User: The target is a TNase-like domain-containing protein from Actinomycetota: MSRPYRRNSHKTVQRLFLLVLVVGGASFSGWWLGEQSSTSTQKWRVTAVIDGDTIEVVRRSQHDIVRLLGVDTPETHHPTKPVGCFGPEASAFSTHYLLGQSVDLEDDVEHRDIYGRRLAYVFLGGRLFNDVLLRHGLARLLVIAPNRAHGRDFLDSELLARHQKRGLWAKCGDE

The starting binder is a nanobody: EVQLVESGGGVVQPGGSLRLSCVASRIISSGNTMAWYRQTPGNQRDWLATINGQGVTAYADSVKGRFTVSRDNAKNTVYLQMNSLRPEDTALYYCRDPNNGYWGQGTLVTVSS

A model of the two together, with the target as the first chain:
């Protein structure tokens, strides 16, 4: 009686779902706007890109050095290490997209490394920038326990970049 | 030990110009990113501009179009050209080396009518 066959159920469910979404959308929009006003305005300004996986951010008077979780870009500005293959390209990419922009930071289990840097996932306009680096072949996967929140997605992104010969996977292979 | 020295601050009239300099005693010429900040009395330091080793720049909205950051690697110097100065630009101006976490001691800019 209340169990139409699948095609009719899909259309009926879609109509009921749309009505629920409209009502829930109005209530959710009100809730979302209020909550966003109280919490989501805490974005961080990117004031320097130290290398492809390391940035400086500022919010009000709070400075922080952020090490991007899950990725390892080739080194560019270490006083004793040589410039890594594709390191300047990764640094230039992060500079182009992040410098001067406002980002959201998402923590994982451990919030700081032994050097006191903040360990975070960096979101630019809702896009997970750590993943963007992997997908473009600008970083290698580096997932360190206990910080595994995006580990599978990052592995898939690196494997895709490897398969497609993007970035460092085309330029830095056997050497 | 002392790494960054700012200079070029002073008193100017509104609409005037100043050029600040930041001289690094050591490492800056090898392409380190450098930034300018300012601090008004009783307030936090505000980011103004950044320049990287390749000359790529970014600016805070409050100074974009009026301030220009540049560098001369042969002199280990970074500059902040400040045009169309306003009384609100009165502050202590700092340069910063984010790679090493260094600050200069600051140079005072006063814009008064």
């Amino acid at each position: 009686m209340s169990r139409p066959y699948r095609r009719n159920s899909h259309k009926t469910v879609q109509r009921l779902f749309l009505l629920v979404l409209v009502v829930g959308g109005a209530s959710f929009s009100g809730w979302w706007l209020g909550e966003q006003s109280s919490t989501s305005t805490q974005k961080w300004r990117v004031t320097a890109v130290i290398d492809g996986d390391t940035i400086e951010v500022v919010r009000r008077s709070q400075h922080d050095i952020v090490r991007l979780l899950g990725v390892d870009t080739p080194e560019t500005h270490h006083p004793t290490k040589p410039v890594g293959c594709f390191g300047p390209e990764a640094s230039a990419f992060s500079t182009h997209y992040l410098l001067g922009q406002s980002v959201d930071l998402e923590d994982d289990v451990e919030h700081r490394d032994i050097y006191g840097r903040r360990l975070a996932y960096v979101f630019l306009g809702g896009r997970l920038f750590n993943d963007v680096l992997l997908r473009h072949g600008l970083a290698r996967l580096l997932v360190i326990a206990p910080n595994r929140a995006h580990g599978r997605d990052f592995l898939d992104s690196e494997l895709l970049a490897r398969h497609q010969k993007r970035g460092l996977w085309a330029k830095c292979g056997d050497e | 030990e002392v790494q960054l020295v700012e200079s070029g601050g002073g008193v100017v009239q509104p609409g005037g110009s100043l050029r600040l300099s930041c001289v690094a005693s050591r490492i800056i010429s090898s392409g380190n990113t450098m930034a300018w900040y300012r601090q008004t009395p009783g307030n936090q330091r505000d980011w103004l501009a950044t320049i990287n080793g390749q000359g790529v720049t970014a600016y805070a909205d409050s100074v974009k179009g009026r301030f220009t950051v540049s560098r001369d690697n042969a002199k280990n110097t970074v500059y902040l050209q400040m045009n169309s100065l306003r009384p609100e630009d009165t502050a202590l101006y700092y340069c910063r080396d984010p790679n090493n976490g260094y600050w200069g001691q600051g140079t005072l800019v006063t814009v008064s009518s």

Where do they meet?

Model: The site centers on target strands carrying Arg45, Thr47, Ala48, Ile50, Glu56 and His63, along with Thr95 in a helix and Ser61 and Leu99 in loops. The nanobody meets it with CDR2, CDR3 and several framework residues. Numbering runs sequentially along each chain rather than following an antibody scheme.

All structures and effects here come from a prediction model, and none is confirmed by experiment. Each design is compared with the parent sequence, meaning the best one up to that point.

User: What do A58V in CDR2 and R96F in CDR3 do?

Model: Computed binding goes down sharply. In the parent, binder Ala58 rests against target Leu99, and binder Arg96 forms a salt bridge with target Glu56. Phenylalanine cannot supply that charge, and valine needs more room than alanine. The design has no reliable pose, and either substitution could be responsible.

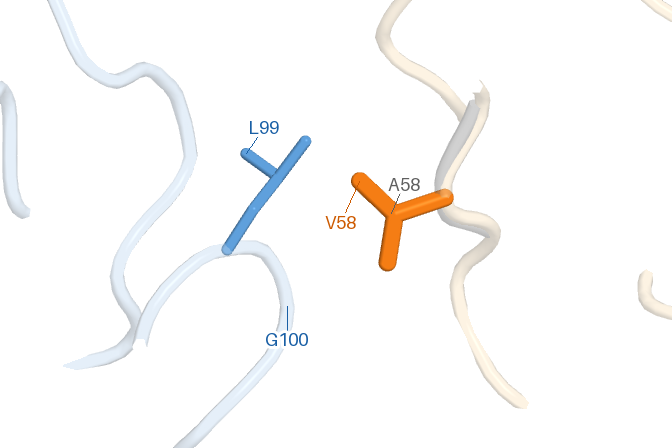
A58V is overlaid on the parent's pose near target Leu99 and Gly100, with the old side chain gray, the new one orange and target residues blue. Dashes in these pictures mark polar contacts in a single prediction; the discussion ignores those that don't recur across predictions.

User: What about G31K in CDR1 with P98V in CDR3?

Model: This pair is far inferior by the score. Binder Lys31 only grazes target His77, as glycine does, and brushes target Val83. Binder Val98 keeps the proline's contact with target Ala48 and adds Ile50 and Glu56, while binder Trp103 leaves target His63. Losing proline's rigidity may matter, but the two effects cannot be separated.

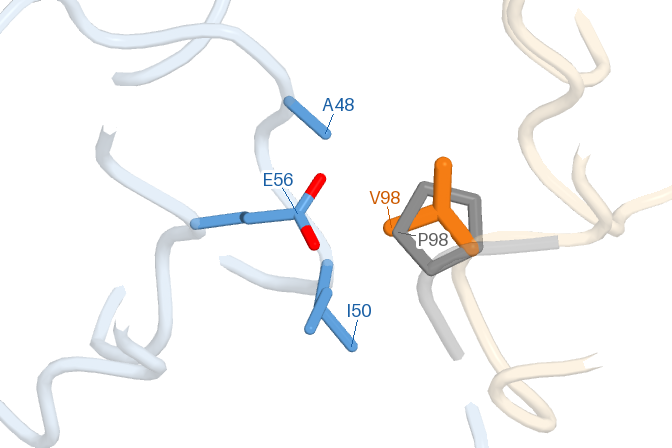
P98V is shown with target Ala48, Ile50 and Glu56.

User: How do R96K and P98L fare together?

Model: They are predicted to weaken binding greatly, and no dependable pose emerges. Lysine keeps the positive charge but lacks the reach and forked tip of the arginine that pairs with target Glu56. Leucine puts a larger, more flexible residue where proline meets target Ala48. Either could upset the fit.

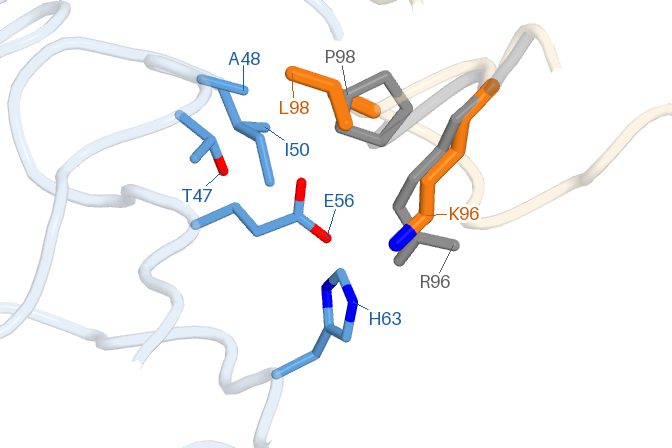
R96K and P98L are overlaid on the parent's pose near target Ala48, Glu56 and His63.

User: And N52Y with V56L, both in CDR2?

Model: The combination is predicted to be very harmful. In the parent, binder Val56 lies against target Thr95, which binder Asn52 just grazes. Enlarging both may crowd the helix, though the design's placement is too uncertain to show this.

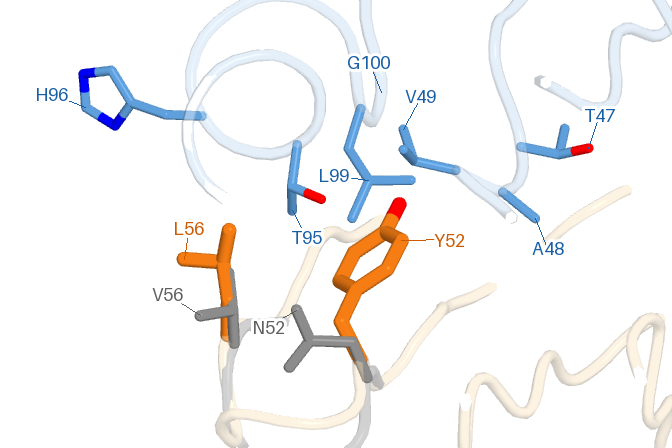
N52Y and V56L are overlaid on the parent's pose near target Val49, Thr95 and Leu99.

User: What does T33P do in CDR1?

Model: Computed binding goes up, and this design becomes the parent sequence. Binder Thr33 only skims target Ala48 and Val49, whereas proline settles against Ala48. Its nonpolar ring suits that methyl side chain and may also steady the loop.

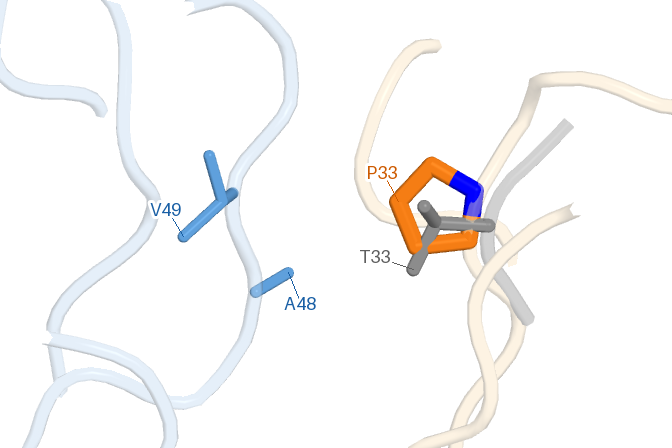
T33P is shown with target Ala48 and Val49.

User: What happens with R96Q?

Model: It is predicted to weaken binding severely, so the parent stays. Binder Arg96 pairs with target Glu56 and lies against target His63, but with glutamine the model finds no convincing pose. Since this is the only substitution, the arginine itself matters, probably because a shorter, neutral amide cannot replace the salt bridge.

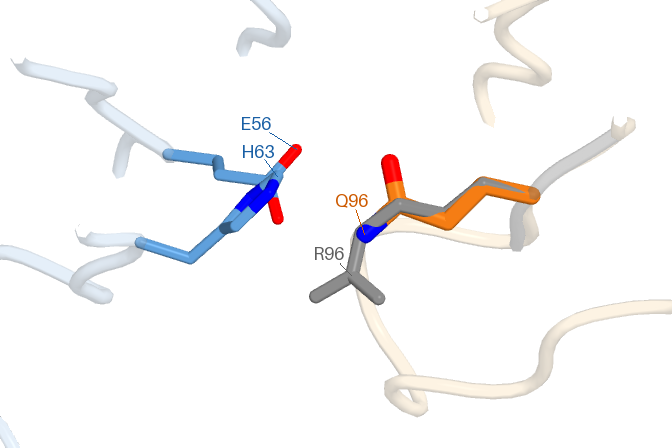
R96Q is overlaid on the parent's pose near target Glu56 and His63.

User: How about G31S in CDR1 with G101Q in CDR3?

Model: The design is superior by the score, and both substitutions carry forward. In the current parent, binder Gly31 hydrogen-bonds to target His77 through its backbone, and serine adds a side-chain hydroxyl that bonds to that histidine. Binder Gln101 reaches target Ile65, where glycine has no lasting contact. Either or both may account for the gain.

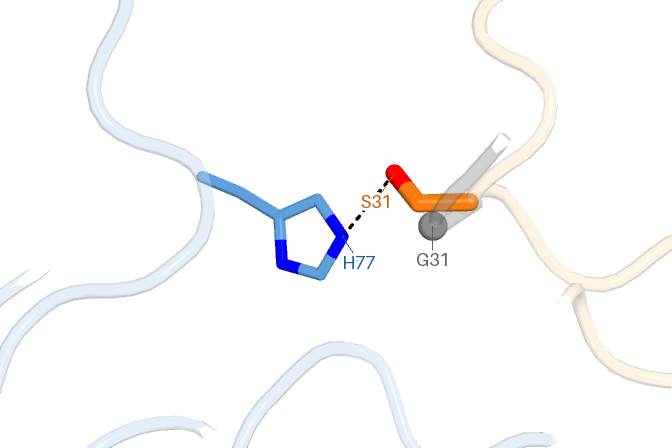
G31S is shown with target His77.

User: What do G55D and V56L do in CDR2?

Model: Together they are predicted to strengthen binding, giving a new parent sequence. Binder Asp55, like the glycine, makes no steady contact, and binder Leu56 sits on target Thr95 as valine does. The visible changes are elsewhere. Binder Asn52 now nestles against target Val49 and hydrogen-bonds to its backbone and to Thr95, while binder Tyr37 loses a hydrogen bond to target Thr47.

The pair may seat CDR2 better. Leucine is tolerated here, which casts suspicion on the tyrosine in the earlier N52Y and V56L design, although the parents differ.

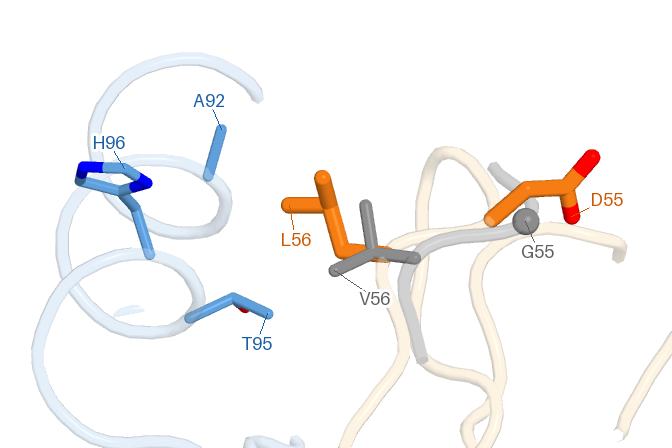
G55D and V56L are shown with target Ala92, Thr95 and His96.

User: What is the effect of A58I?

Model: Computed binding goes down. Isoleucine keeps alanine's contact with target Leu99 and adds Thr47 and Gly100. New hydrogen bonds join binder Tyr37 to target Glu56 and binder Asp46 to target Ser61, and binder Pro98 reaches target Ile50.

However, binder Asn52 loses its bond to the backbone of target Val49, binder Thr50 leaves target Leu99, and binder Tyr37 leaves target His63. The larger side chain seems to shift the nanobody out of a better arrangement.

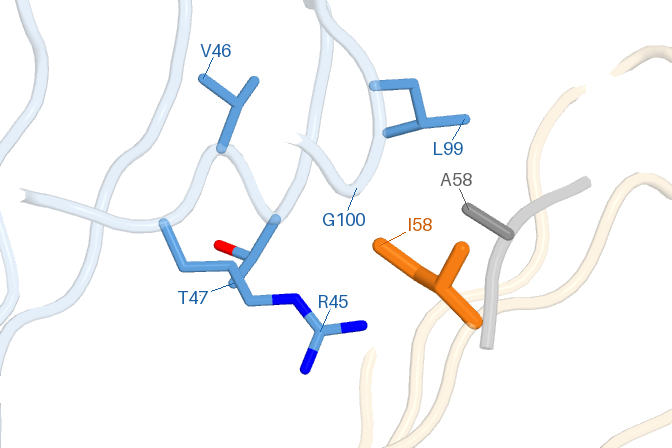
A58I is shown with target Thr47, Leu99 and Gly100.

User: And I28T in CDR1 combined with A58I?

Model: This design is inferior by the score. Binder position 28 has no stable target contact with either side chain. Binder Ile58 touches target Thr47 and Leu99, and the same contacts of binder Tyr37, Thr50 and Asn52 disappear as with A58I alone. That repetition points to the isoleucine, and the parent keeps Ala58.

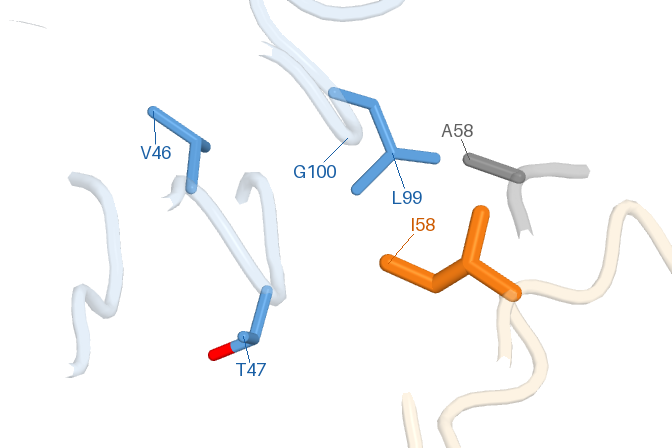
A58I is shown with target Val46, Thr47, Leu99 and Gly100.

User: What about S29L in CDR1?

Model: It is predicted to be harmful. Neither serine nor leucine holds a contact with the target, so the new hydrophobic group finds no partner there. Binder Gln54 loses its hydrogen bond to the backbone of target Pro88, but the contacts do not explain how the substitution causes that.

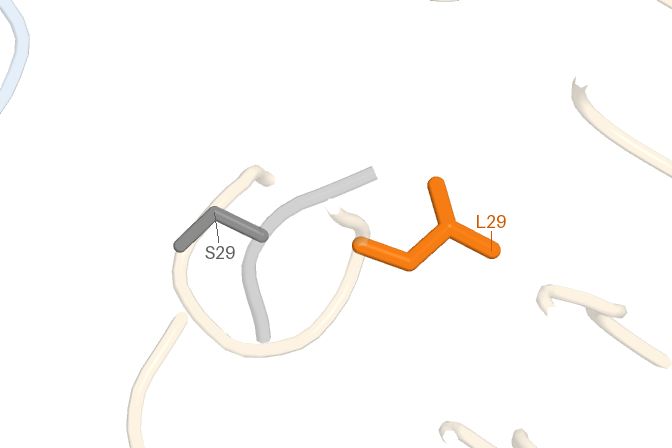
S29L is shown with the parent overlaid on the new pose and no target residue close enough to draw.

User: How do T50P and N52S fare in CDR2?

Model: Computed binding goes down steeply, with no trustworthy pose. In the parent, binder Thr50 hydrogen-bonds to the backbone of target Thr47, and binder Asn52 bonds to the Val49 backbone and to Thr95. Both also touch target Leu99. Proline has no hydroxyl and can distort a strand, while serine is probably too short to span asparagine's partners.

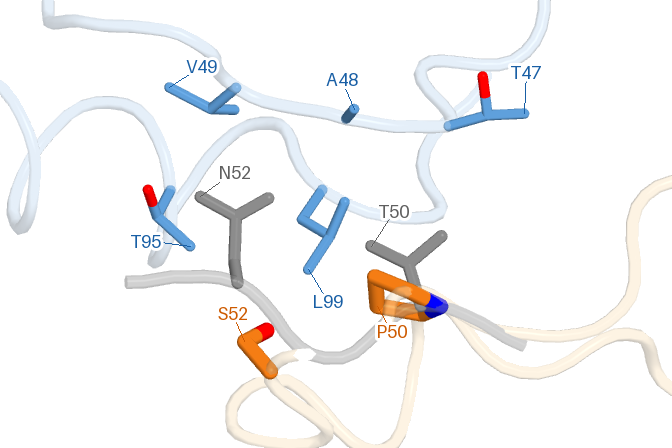
T50P and N52S are overlaid on the parent's pose near target Thr47, Val49, Thr95 and Leu99.

User: What about L56I in CDR2 with P98G in CDR3?

Model: The result is far inferior by the score and cannot be placed with confidence. Isoleucine changes the branching where binder Leu56 meets target Thr95. Glycine removes the binder Pro98 ring that lies against target Ala48 and Glu56, and it loosens the backbone. That looks like the larger disturbance, but neither substitution is isolated.

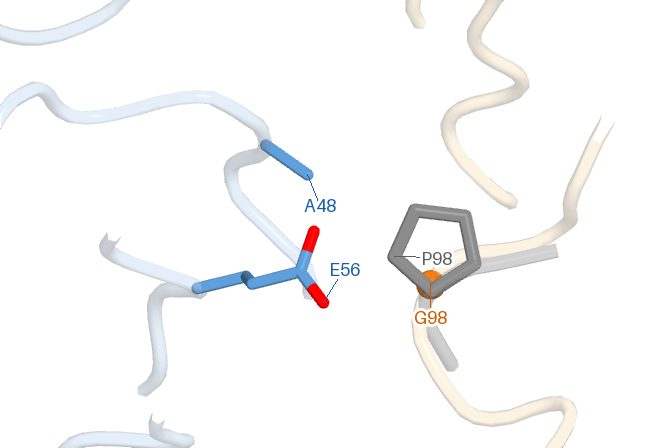
P98G is overlaid on the parent's pose near target Ala48 and Glu56.

User: What do T50L and T57M do in CDR2?

Model: A large drop in binding is predicted, and the pose becomes unreliable. Binder Thr57 makes only glancing contact with target Leu99, whereas binder Thr50 hydrogen-bonds to the backbone of target Thr47. Leucine is bulkier and has no hydroxyl to offer, making it the likelier cause, though methionine may contribute.

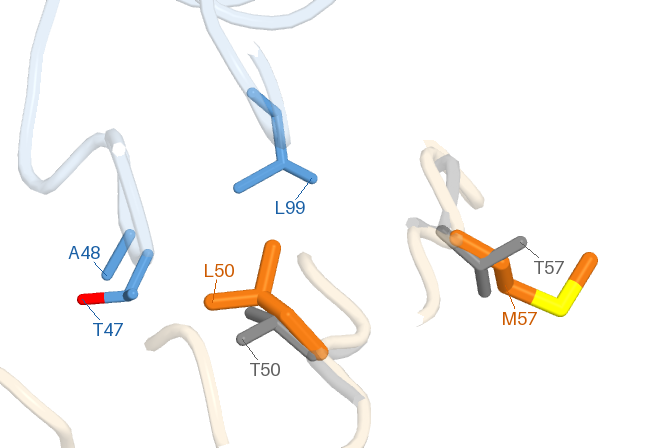
T50L and T57M are overlaid on the parent's pose near target Thr47, Ala48 and Leu99.

User: How about N32Y in CDR1 with Q101F in CDR3?

Model: These are predicted to weaken binding considerably. Binder Tyr32 presses on target His77, which asparagine only brushes. Binder Phe101 lies against target His63 and Ile65, while the glutamine has no steady contact in the current parent.

Despite these and other gains, binder Arg96 loses its contact with target His63, and binder Gln54 loses its bond to target Pro88. The aromatic rings may displace better interactions.

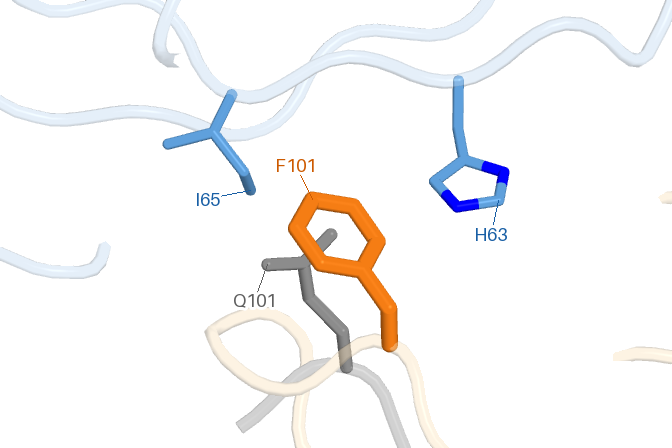
Q101F is shown with target His63 and Ile65.

User: And Q54S in CDR2 with R96N in CDR3?

Model: Computed binding goes down a long way, and no credible pose remains. Serine may fall short of the target Pro88 backbone that binder Gln54 reaches, and asparagine cannot form a salt bridge with target Glu56. Given the R96Q result, losing the arginine could be enough by itself.

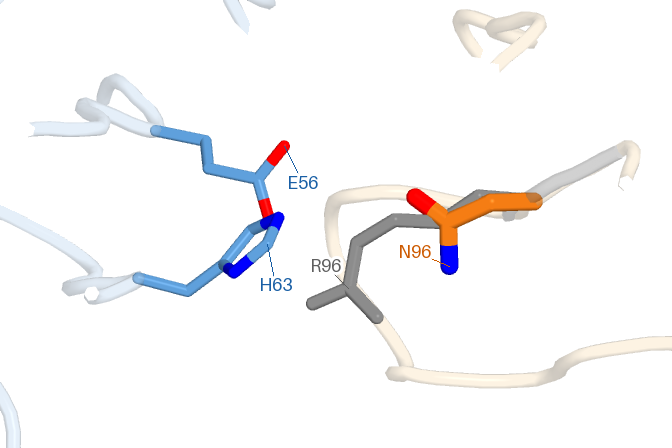
R96N is overlaid on the parent's pose near target Glu56 and His63.

User: Which design comes out best overall?

Model: The one carrying G31S, T33P, G55D, V56L and G101Q. It is far superior to the start by the score, and its interface is predicted with confidence.

Its sequence is: EVQLVESGGGVVQPGGSLRLSCVASRIISSSNPMAWYRQTPGNQRDWLATINGQDLTAYADSVKGRFTVSRDNAKNTVYLQMNSLRPEDTALYYCRDPNNQYWGQGTLVTVSS

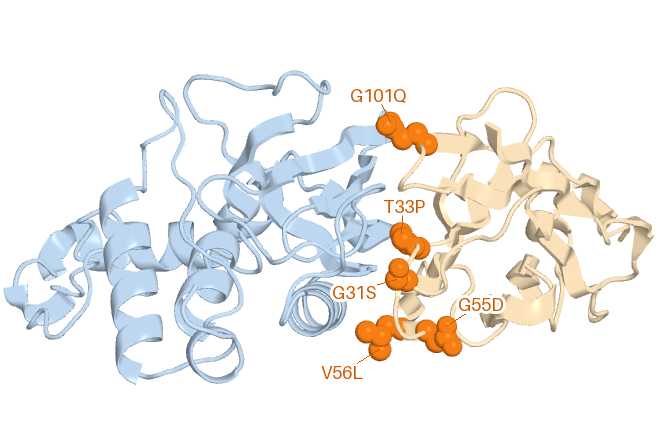
The final complex is shown with the target pale blue, the binder pale orange and the side chains that differ from the start as orange spheres.

User: What does this target want from a binder?

Model: The predictions favor arginine at binder position 96, paired with target Glu56 and resting on His63. They favor prolines at binder positions 33 and 98 around target Ala48, with direct evidence for Pro33 and only combined substitutions for Pro98.

In CDR2, the preferred arrangement uses binder Thr50, Asn52 and Gln54 to hydrogen-bond to the target backbone at Thr47, Val49 and Pro88. Binder Leu56, introduced alongside Asp55, covers target Thr95, and a small Ala58 fits against target Leu99. In CDR1, binder Ser31 offers a hydroxyl to target His77. Framework residues Tyr37 and Trp103 meet target His63, Gln44 meets Ser61, and Trp47 meets Arg45 and Thr47, although no design tests these positions.

The predictions argue against replacing binder Arg96, enlarging Ala58 or putting leucine at position 29. Less certainly, they disfavor removing the CDR2 hydrogen-bonding groups or adding aromatic rings at binder positions 32, 52 and 101. Extra contacts tend not to help computed binding when they come at the cost of those already holding the pose.